Side-chain replacements in a minibinder against a Mut7-C RNAse domain protein

The target, a Mut7-C RNAse domain-containing protein from Thermofilaceae: MEVVVDGMLGKLARWLRLVGVRALYYSGADDREIETLLEQKPGLLFLTRDKALQRHLSRRGFKALLVPEGREEDVLAHVFQRLGVEPIFRPERALCSICGSPLARASREDVAGLVPARVLDAYSEFYVCTGCGQVYWLGTHIREIEKTLEKVRCIVYGKALC

The starting minibinder, 70 residues long: QRLFSPAEVREIIRDIRRARAALRAAGLDPNGPAALDLLFENGTAPEDPEEFVRQVREAERRGRYFLVKQ

Predicted starting complex, target first:
Amino acid sequence: MEVVVDGMLGKLARWLRLVGVRALYYSGADDREIETLLEQKPGLLFLTRDKALQRHLSRRGFKALLVPEGREEDVLAHVFQRLGVEPIFRPERALCSICGSPLARASREDVAGLVPARVLDAYSEFYVCTGCGQVYWLGTHIREIEKTLEKVRCIVYGKALC
Amino acid sequence: QRLFSPAEVREIIRDIRRARAALRAAGLDPNGPAALDLLFENGTAPEDPEEFVRQVREAERRGRYFLVKQ
């Protein structure tokens, strides 16, 4: 699945990549430029918080989703439901938050010299972006990501304990 | 979903290092929006560093990017 994300929604683009969605991050300020992109890639969904732009694009026959304001987990639940995307982190399906390329699992030996020695000593599982070479590991920030996704799953699947 | 063998991973890392070095030698930013946009479109490390340099220069000349520096 591929979507275009408004430049004001950079954090949402990172979340989408994290759950395996190919999110194009729109950085232009010109509405005509976004229309040109959507004309060139028919059926591509545009995500925006700009109500007037969403209405305009929809009238022109483009797919445009209005992203609601609110708490992060509520926004993510809304977007993931509308996209039909599971709010689940799988490192083998995750995309690079920087360039959007797939990740490859790498050994400690493969990433030696690319990460600080303390990281190399503390972790055994590494992932390398196949496009830009950014190295990832399942550190403490993964626990925060999983907590957020648990809350999102509770909202999406009706478990109001969140 | 594609699985990579250990030999493939080592090759990918080597190709990335060569591509990034070629960009820096050409005075280009390997982490700039033009390079990142092309990596997004291709989905993998570039095989030919010199062709990648040419593509990044062309993208910078156009001045439009869909990926924003983070």
């Amino acid at each position: 699945m591929e979507v275009v994300v408004d430049g004001m929604l950079g954090k949402l683009a990172r979340w989408l990549r994290l759950v395996g969605v190919r999110a194009l991050y729109y950085s232009g300020a010109d509405d005509r430029e976004i229309e040109t992109l959507l004309e060139q890639k028919p059926g591509l969904l545009f995500l925006t918080r700009d109500k007037a732009l969403q209405r305009h694009l929809s009238r022109r026959g483009f797919k445009a989703l209005l992203v609601p304001e609110g708490r992060e987990e509520d926004v993510l639940a809304h977007v993931f439901q509308r996209l039909g995307v599971e709010p689940i982190f799988r490192p083998e399906r995750a995309l690079c938050s920087i360039c959007g390329s797939p990740l490859a699992r790498a050994s400690r030996e493969d990433v030696a010299g690319l990460v600080p020695a303390r990281v190399l000593d503390a972790y055994s599982e590494f992932y390398v972006c196949t496009g830009c070479g950014q190295v990832y590991w399942l550190g403490t920030h993964i626990r925060e990501i999983e907590k957020t996704l648990e809350k999102v799953r509770c909202i999406v699947y009706g478990k109001a304990l969140c | 979903q594609r699985l990579f063998s250990p030999a493939e991973v080592r090759e990918i890392i080597r190709d990335i290092r060569r591509a990034r070095a070629a960009l820096r030698a050409a005075g280009l930013d390997p982490n700039g929006p033009a390079a990142l946009d092309l990596l997004f479109e291709n989905g993998t490390a570039p095989e030919d560093p010199e062709e990648f340099v040419r593509q990044v220069r062309e993208a910078e000349r156009r001045g439009r990017y869909f990926l924003v520096k983070q």

At the outset, the binder's first helix lay against target Asp110, Val128 and the stretch from Thr130 to Gly133. Its second helix covered the target loop at Ile98 to Ser101 and the strand at Arg22 to Leu24, while its C-terminal tail reached target Tyr25, Ser27 and Leu37.

Every structure and binding effect described here was predicted by computation, not measured. Each mutant was built on the baseline, the best design up to that point, and compared with it.

Mutant 1 combined F4Y, I12A, I16Y and F66L. Binder Phe4, Ile12 and Ile16 had all rested on target Thr130, and Phe66 on target Leu37. The mutant was predicted to bind more weakly and was set aside. No reliable pose emerged, but shrinking one helix side chain while enlarging its neighbour may have spoiled the fit around Thr130.

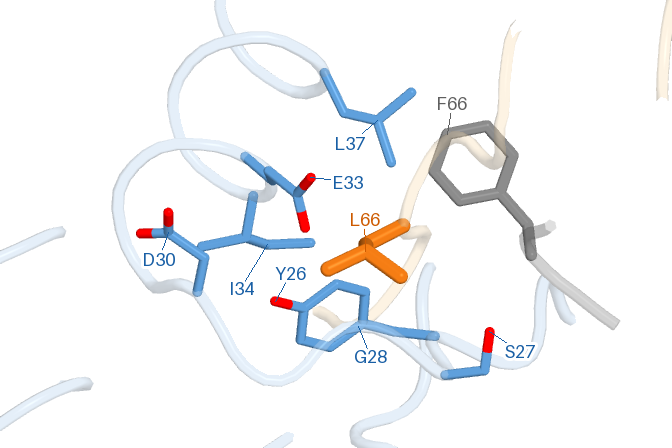
F66L, with the mutant laid onto the earlier pose near target Tyr26, Ile34 and Leu37, shows the old side chain in gray, the new in orange and the target in blue. The close-ups each come from a single predicted structure, whose polar contacts are dashed; some don't hold up in repeat predictions, and the text doesn't count them.

Mutant 2 carried I16F, R17E, L67F and Q70L. In the first helix, Ile16 had touched target Thr130, Cys132 and Gly133, while binder Arg17 only grazed the target. In the tail, Leu67 had met target Tyr25, and Gln70 had hydrogen-bonded to target Arg14. Computed binding went down. The binder's placement was uncertain, although this second loss with a ring at position 16 hinted at limited room there.

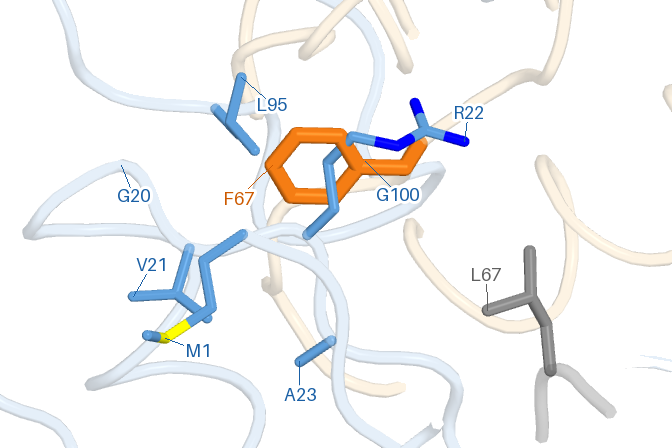
L67F is shown with the mutant laid onto the earlier pose, alongside target Val21, Arg22 and Ala23.

Mutant 3 introduced I12T, L36K and T44A. Binder Ile12 had leaned on target Thr130 and Leu36 on target Ile98, with Thr44 at the edge of contact. It was a poorer predicted binder, with no dependable pose. Putting polar or charged groups in place of two hydrophobic contacts was a plausible cause.

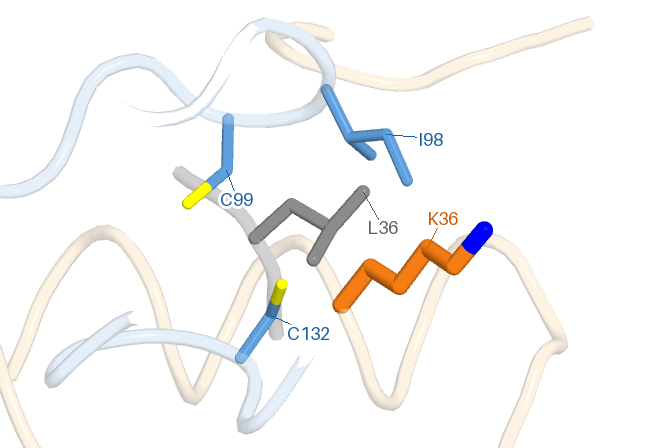
L36K appears with target Ile98, Cys99 and Cys132.

Mutant 4 brought together F4Y, L39I, R64T and L67I. Binder Phe4 had contacted target Ala104 and Thr130, and Leu39 target Cys99, Ser101, Gly131 and Cys132. Arg64 had formed a salt bridge with target Glu33, and Leu67 had touched target Tyr25. The set was predicted to stabilize the complex and became the baseline. Tyr4 kept the same partners and Ile39 retained Cys99 and Gly131, but Thr64 and Ile67 made no lasting contact. Since contacts were mostly lost, they did not explain the gain.

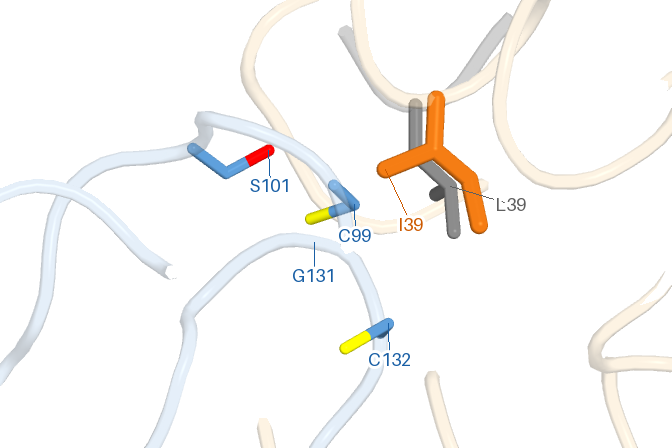
L39I is drawn among target Cys99, Ser101, Gly131 and Cys132.

Mutant 5 made the replacements D37Y, T44G and K69N. Neither Asp37 in the second helix nor Lys69 in the tail had held a steady contact, and Thr44 had only brushed target Ser101, Thr130 and Gly131. Computed binding went up sharply, and all three were carried forward. Asn69 now lay against target Ile98, Tyr37 skimmed target Lys41, and the unchanged binder Phe66 gained target Val4, Lys41 and Leu44. The benefit may have come from a resettled tail that buried this ring better, though no single replacement could be credited.

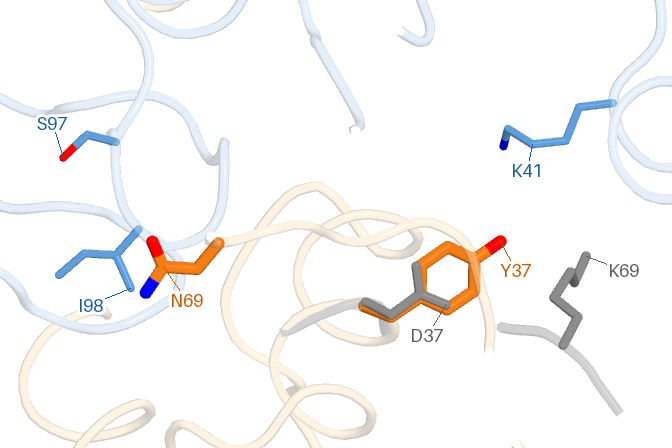
K69N and D37Y are shown near target Lys41, Ser97 and Ile98, with the old binder laid onto the new pose.

Mutant 6 tested I12H, I67W and V68I. Binder Ile12 had sat on target Thr130, and Ile67 by now paired backbone to backbone with target Tyr25. Val68 had touched target Cys99 while its backbone hydrogen-bonded to target Arg17. The mutant was predicted to bind far more weakly and could not be placed reliably. Extra bulk may have dislodged the tail, or histidine may have suited the helix contact poorly.

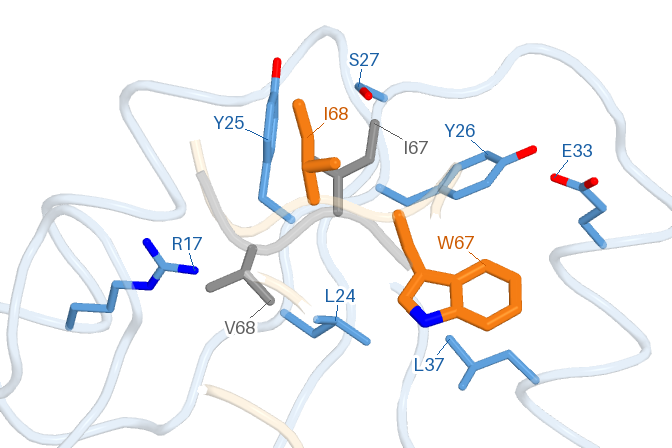
V68I and I67W appear with target Arg17, Leu24, Tyr25 and Tyr26.

Mutant 7 combined D15R, N31D and G43N. Binder Asp15 and Asn31 had lacked steady partners, and Gly43, in the loop after the second helix, had lightly touched target Arg22, Ser101, Pro102 and Thr130. These replacements were predicted to boost binding and entered the baseline. Asn43 hydrogen-bonded to Arg22 and nestled against it and Pro102, although binder Ile13 loosened from target Val128. With Arg15 and Asp31 still out of contact, the new amide was the likeliest contributor.

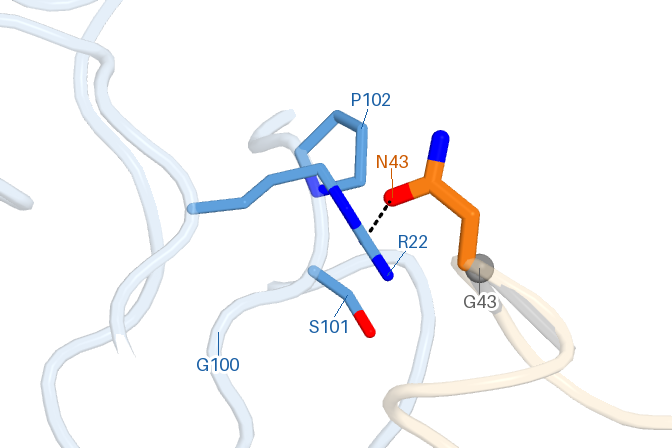
G43N is drawn beside target Arg22, Gly100, Ser101 and Pro102.

Mutant 8 carried I13L, F66L and V68P. Binder Ile13 had grazed target Asp110 and Val128, Phe66 had filled a largely hydrophobic patch around target Val4, Leu24 and Leu37, and Val68 had met target Arg17 and Cys99. Computed binding stayed about level, so the baseline stood. Leu66 lost target Ile34 and Leu44, but Leu13 reached Val128, Pro68 kept the backbone bond and added Leu24, and binder Tyr65 engaged target Tyr26 and Ser27. Gains and losses perhaps cancelled.

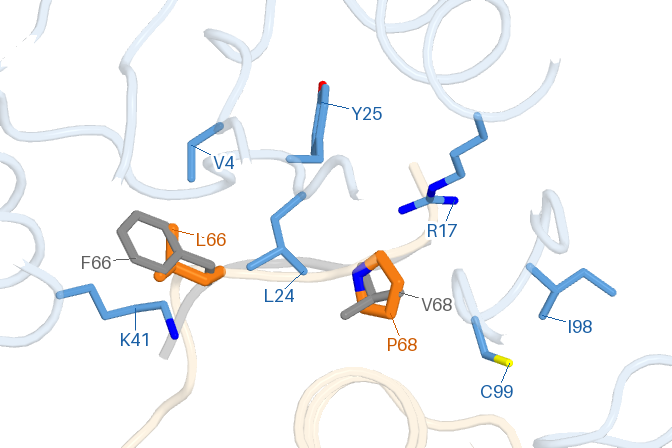
F66L and V68P appear with target Val4, Arg17, Leu24 and Cys99.

Mutant 9 introduced Y4F, A45L and T64H. Binder Tyr4 had rested on target Ala104 and Thr130, Ala45 had shared a backbone hydrogen bond with Thr130, and Thr64 had skimmed target Leu37 and Gln40. Predicted binding was essentially unchanged, and none was kept. The contacts persisted too, suggesting that the hydroxyl of Tyr4 mattered little and that the backbone bond at position 45 could tolerate a larger side chain.

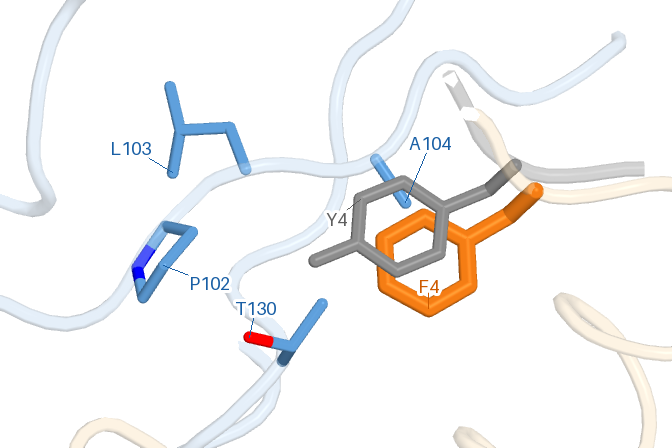
Y4F is shown next to target Pro102, Leu103, Ala104 and Thr130.

Mutant 10 tested E41W, V68Y and N69Q. Binder Glu41 had formed a salt bridge with target Lys41, close to the like charge of target Glu2. Val68 had held target Arg17 and Cys99, and Asn69 target Ile98. The trio was predicted to destabilize the complex severely. Trp41 found hydrophobic contacts but gave up the salt bridge, Tyr68 shifted to target Leu37, and Gln69 merely brushed target Tyr25. Binder Phe40 and Asn43 also lost contacts, so the large rings probably disturbed both the tail and the centre of the interface.

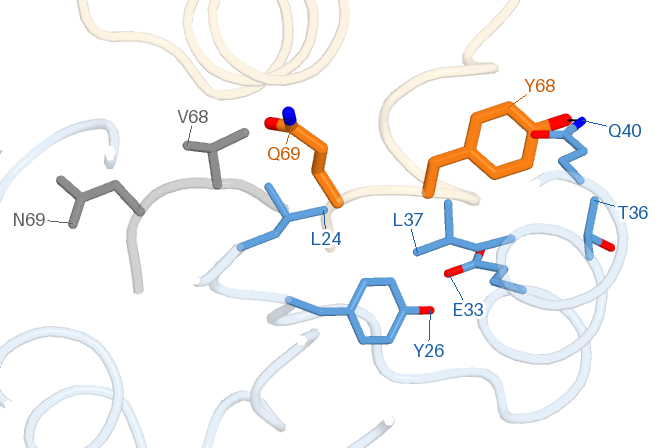
V68Y and N69Q are shown near target Leu24, Tyr26 and Leu37, with the old binder laid onto the new pose.

Mutant 11 brought together Q1I, F40M and E41Y. Binder Gln1 had touched target Glu92 and Arg93, and Glu41 had paired with target Lys41. Phe40 had spanned target Glu2, Arg22, Ala23, Leu24 and Gly100. Computed binding fell steeply. Ile1 kept its partners and Tyr41 traded the salt bridge for a hydrogen bond to target Gln40, while the Met40 side chain reached only target Leu24 and Cys99. Binder Ala45 also lost its bond to target Thr130. A flexible methionine may have braced this region less well than a flat ring.

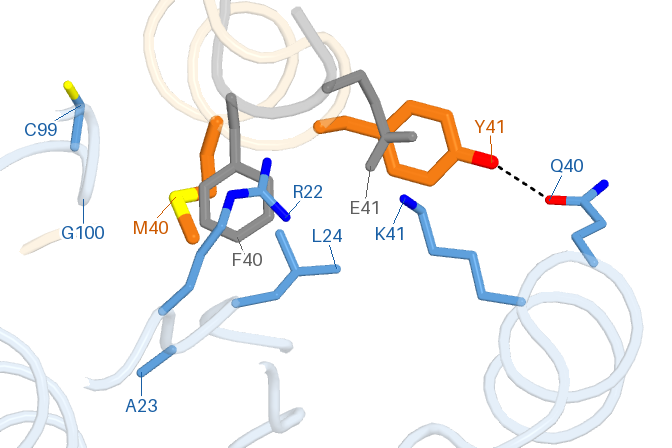
F40M and E41Y appear with target Arg22, Leu24, Gln40, Lys41 and Cys99.

Mutant 12 made the replacements I39V, F40L and F66M. Binder Ile39 had contacted target Cys99 and Gly131, and both phenylalanines had made broad contacts that included target Leu24. This was a much poorer predicted binder, without a trustworthy pose. Trimming all three side chains probably left too little hydrophobic surface against the target.

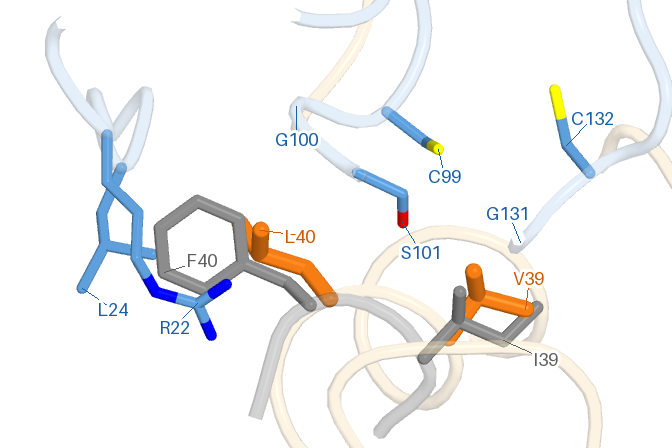
F40L and I39V are drawn with target Arg22, Leu24, Cys99 and Gly131.

Mutant 13 combined Y4W, Y65M and V68W. Binder Tyr4 had lain on target Ala104 and Thr130, Tyr65 had grazed target Leu37, and Val68 had met target Arg17 and Cys99. The changes were predicted to diminish binding. Trp4 preserved its contacts and Met65 had no steady one, but Trp68 left both partners for target Tyr25, and binder Phe66 lost target Val4 and Leu24. A large ring at position 68 again seemed to displace the tail.

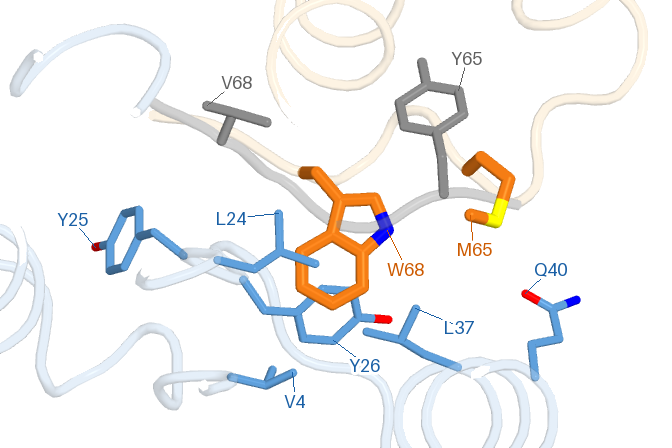
V68W and Y65M are shown near target Val4, Leu24, Tyr25 and Leu37, with the old binder laid onto the new pose.

Mutant 14 carried I13L, F40L and Y65L. Binder Ile13 and Tyr65 had made only glancing contacts, whereas Phe40 had covered the target strand from Arg22 to Leu24. It was predicted to bind much more weakly, and its pose was unresolved. Because I13L had appeared in a neutral mutant and Tyr65 was peripheral, suspicion fell mainly on F40L.

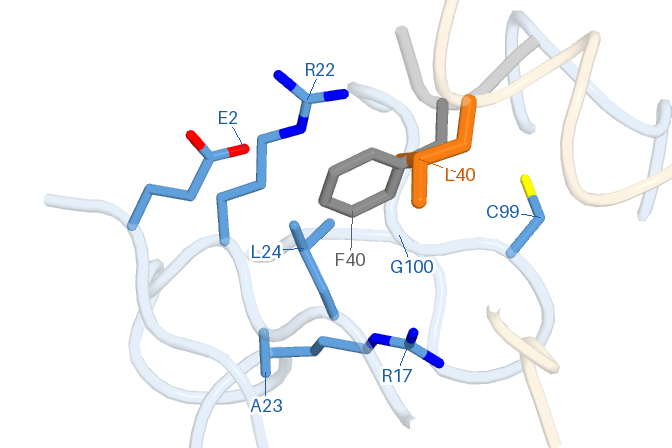
F40L appears among target Glu2, Arg22, Ala23, Leu24 and Gly100.

Mutant 15 introduced Y4F, I39A and N43D. Binder Tyr4 had touched target Ala104 and Thr130, Ile39 target Cys99 and Gly131, and Asn43 target Arg22 and Pro102. Computed binding dropped a long way, even though Asp43 formed a salt bridge with Arg22 and Phe4 kept its partners. Ala39 no longer reached Cys99, and binder Ile16 and Leu36 lost nearby contacts. The new charge pair apparently could not make up for the poorer packing.

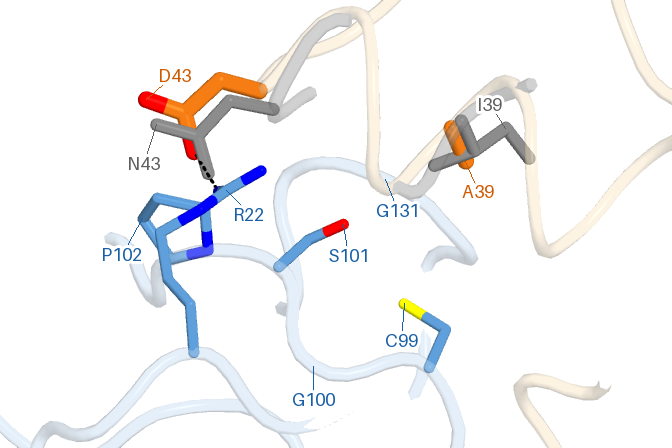
N43D and I39A are drawn with target Arg22, Cys99, Pro102 and Gly131.

Mutant 16 tested A45Y, Y65M and N69L. Binder Ala45 had bonded to the backbone of target Thr130, Tyr65 had skimmed target Leu37, and Asn69 had rested on target Ile98. The set was predicted to diminish binding greatly. With no credible pose, the cause stayed open: tyrosine may have crowded the loop, or the tail may have needed its small polar asparagine.

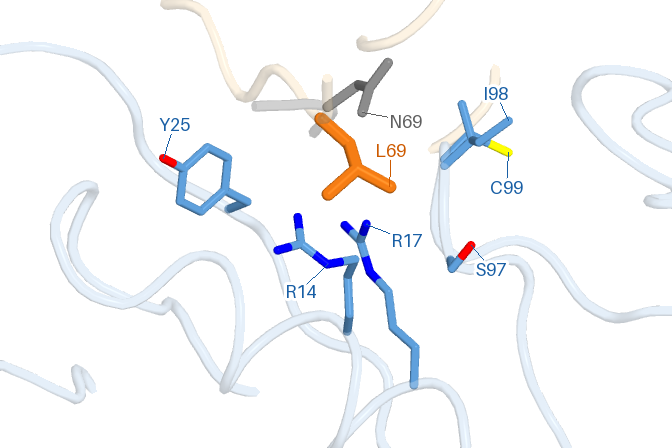
N69L is shown with target Arg14, Arg17, Tyr25 and Ile98.

The best design overall was mutant 7, a far better predicted binder than the start, with a confidently modelled interface. It had accumulated F4Y, D15R, N31D, D37Y, L39I, G43N, T44G, R64T, L67I and K69N.

Its sequence: QRLYSPAEVREIIRRIRRARAALRAAGLDPDGPAALYLIFENNGAPEDPEEFVRQVREAERRGTYFIVNQ

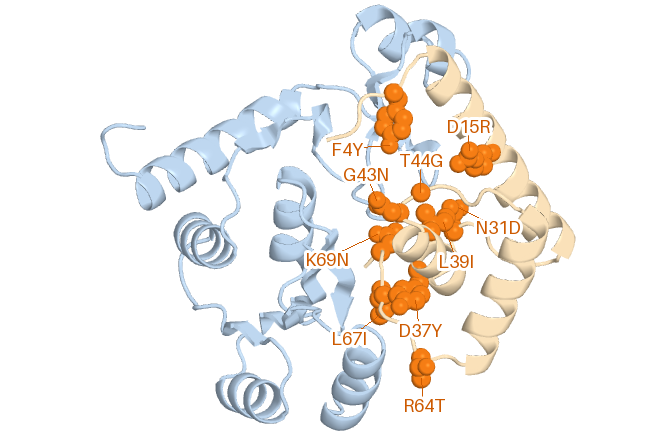
The whole final complex has the target in pale blue, the binder in pale orange and the side chains that differ from the start as orange spheres.

Because replacements always came in groups, the preferences of single positions remained inferences. At the centre, the predictions favored phenylalanine at binder position 40 against target Arg22 to Leu24, with sizeable aliphatic residues at 12, 16, 36 and 39 over the target loops around Cys99 and Thr130. Nearby they favored Glu41 opposite target Lys41, a neutral Asn43 beside target Arg22, and a backbone bond from position 45 to target Thr130. Binder position 4 accepted phenylalanine or tyrosine.

In the binder's tail, the predictions favored a large hydrophobic residue at 66, backbone pairing from 67 to target Tyr25, a compact valine or proline at 68, and Asn69, which arrived together with Tyr37 and Gly44. They weighed against shrinking position 39, removing the ring at 40, making 12 small or polar, and putting aromatic side chains at 16, 41, 67 or 68.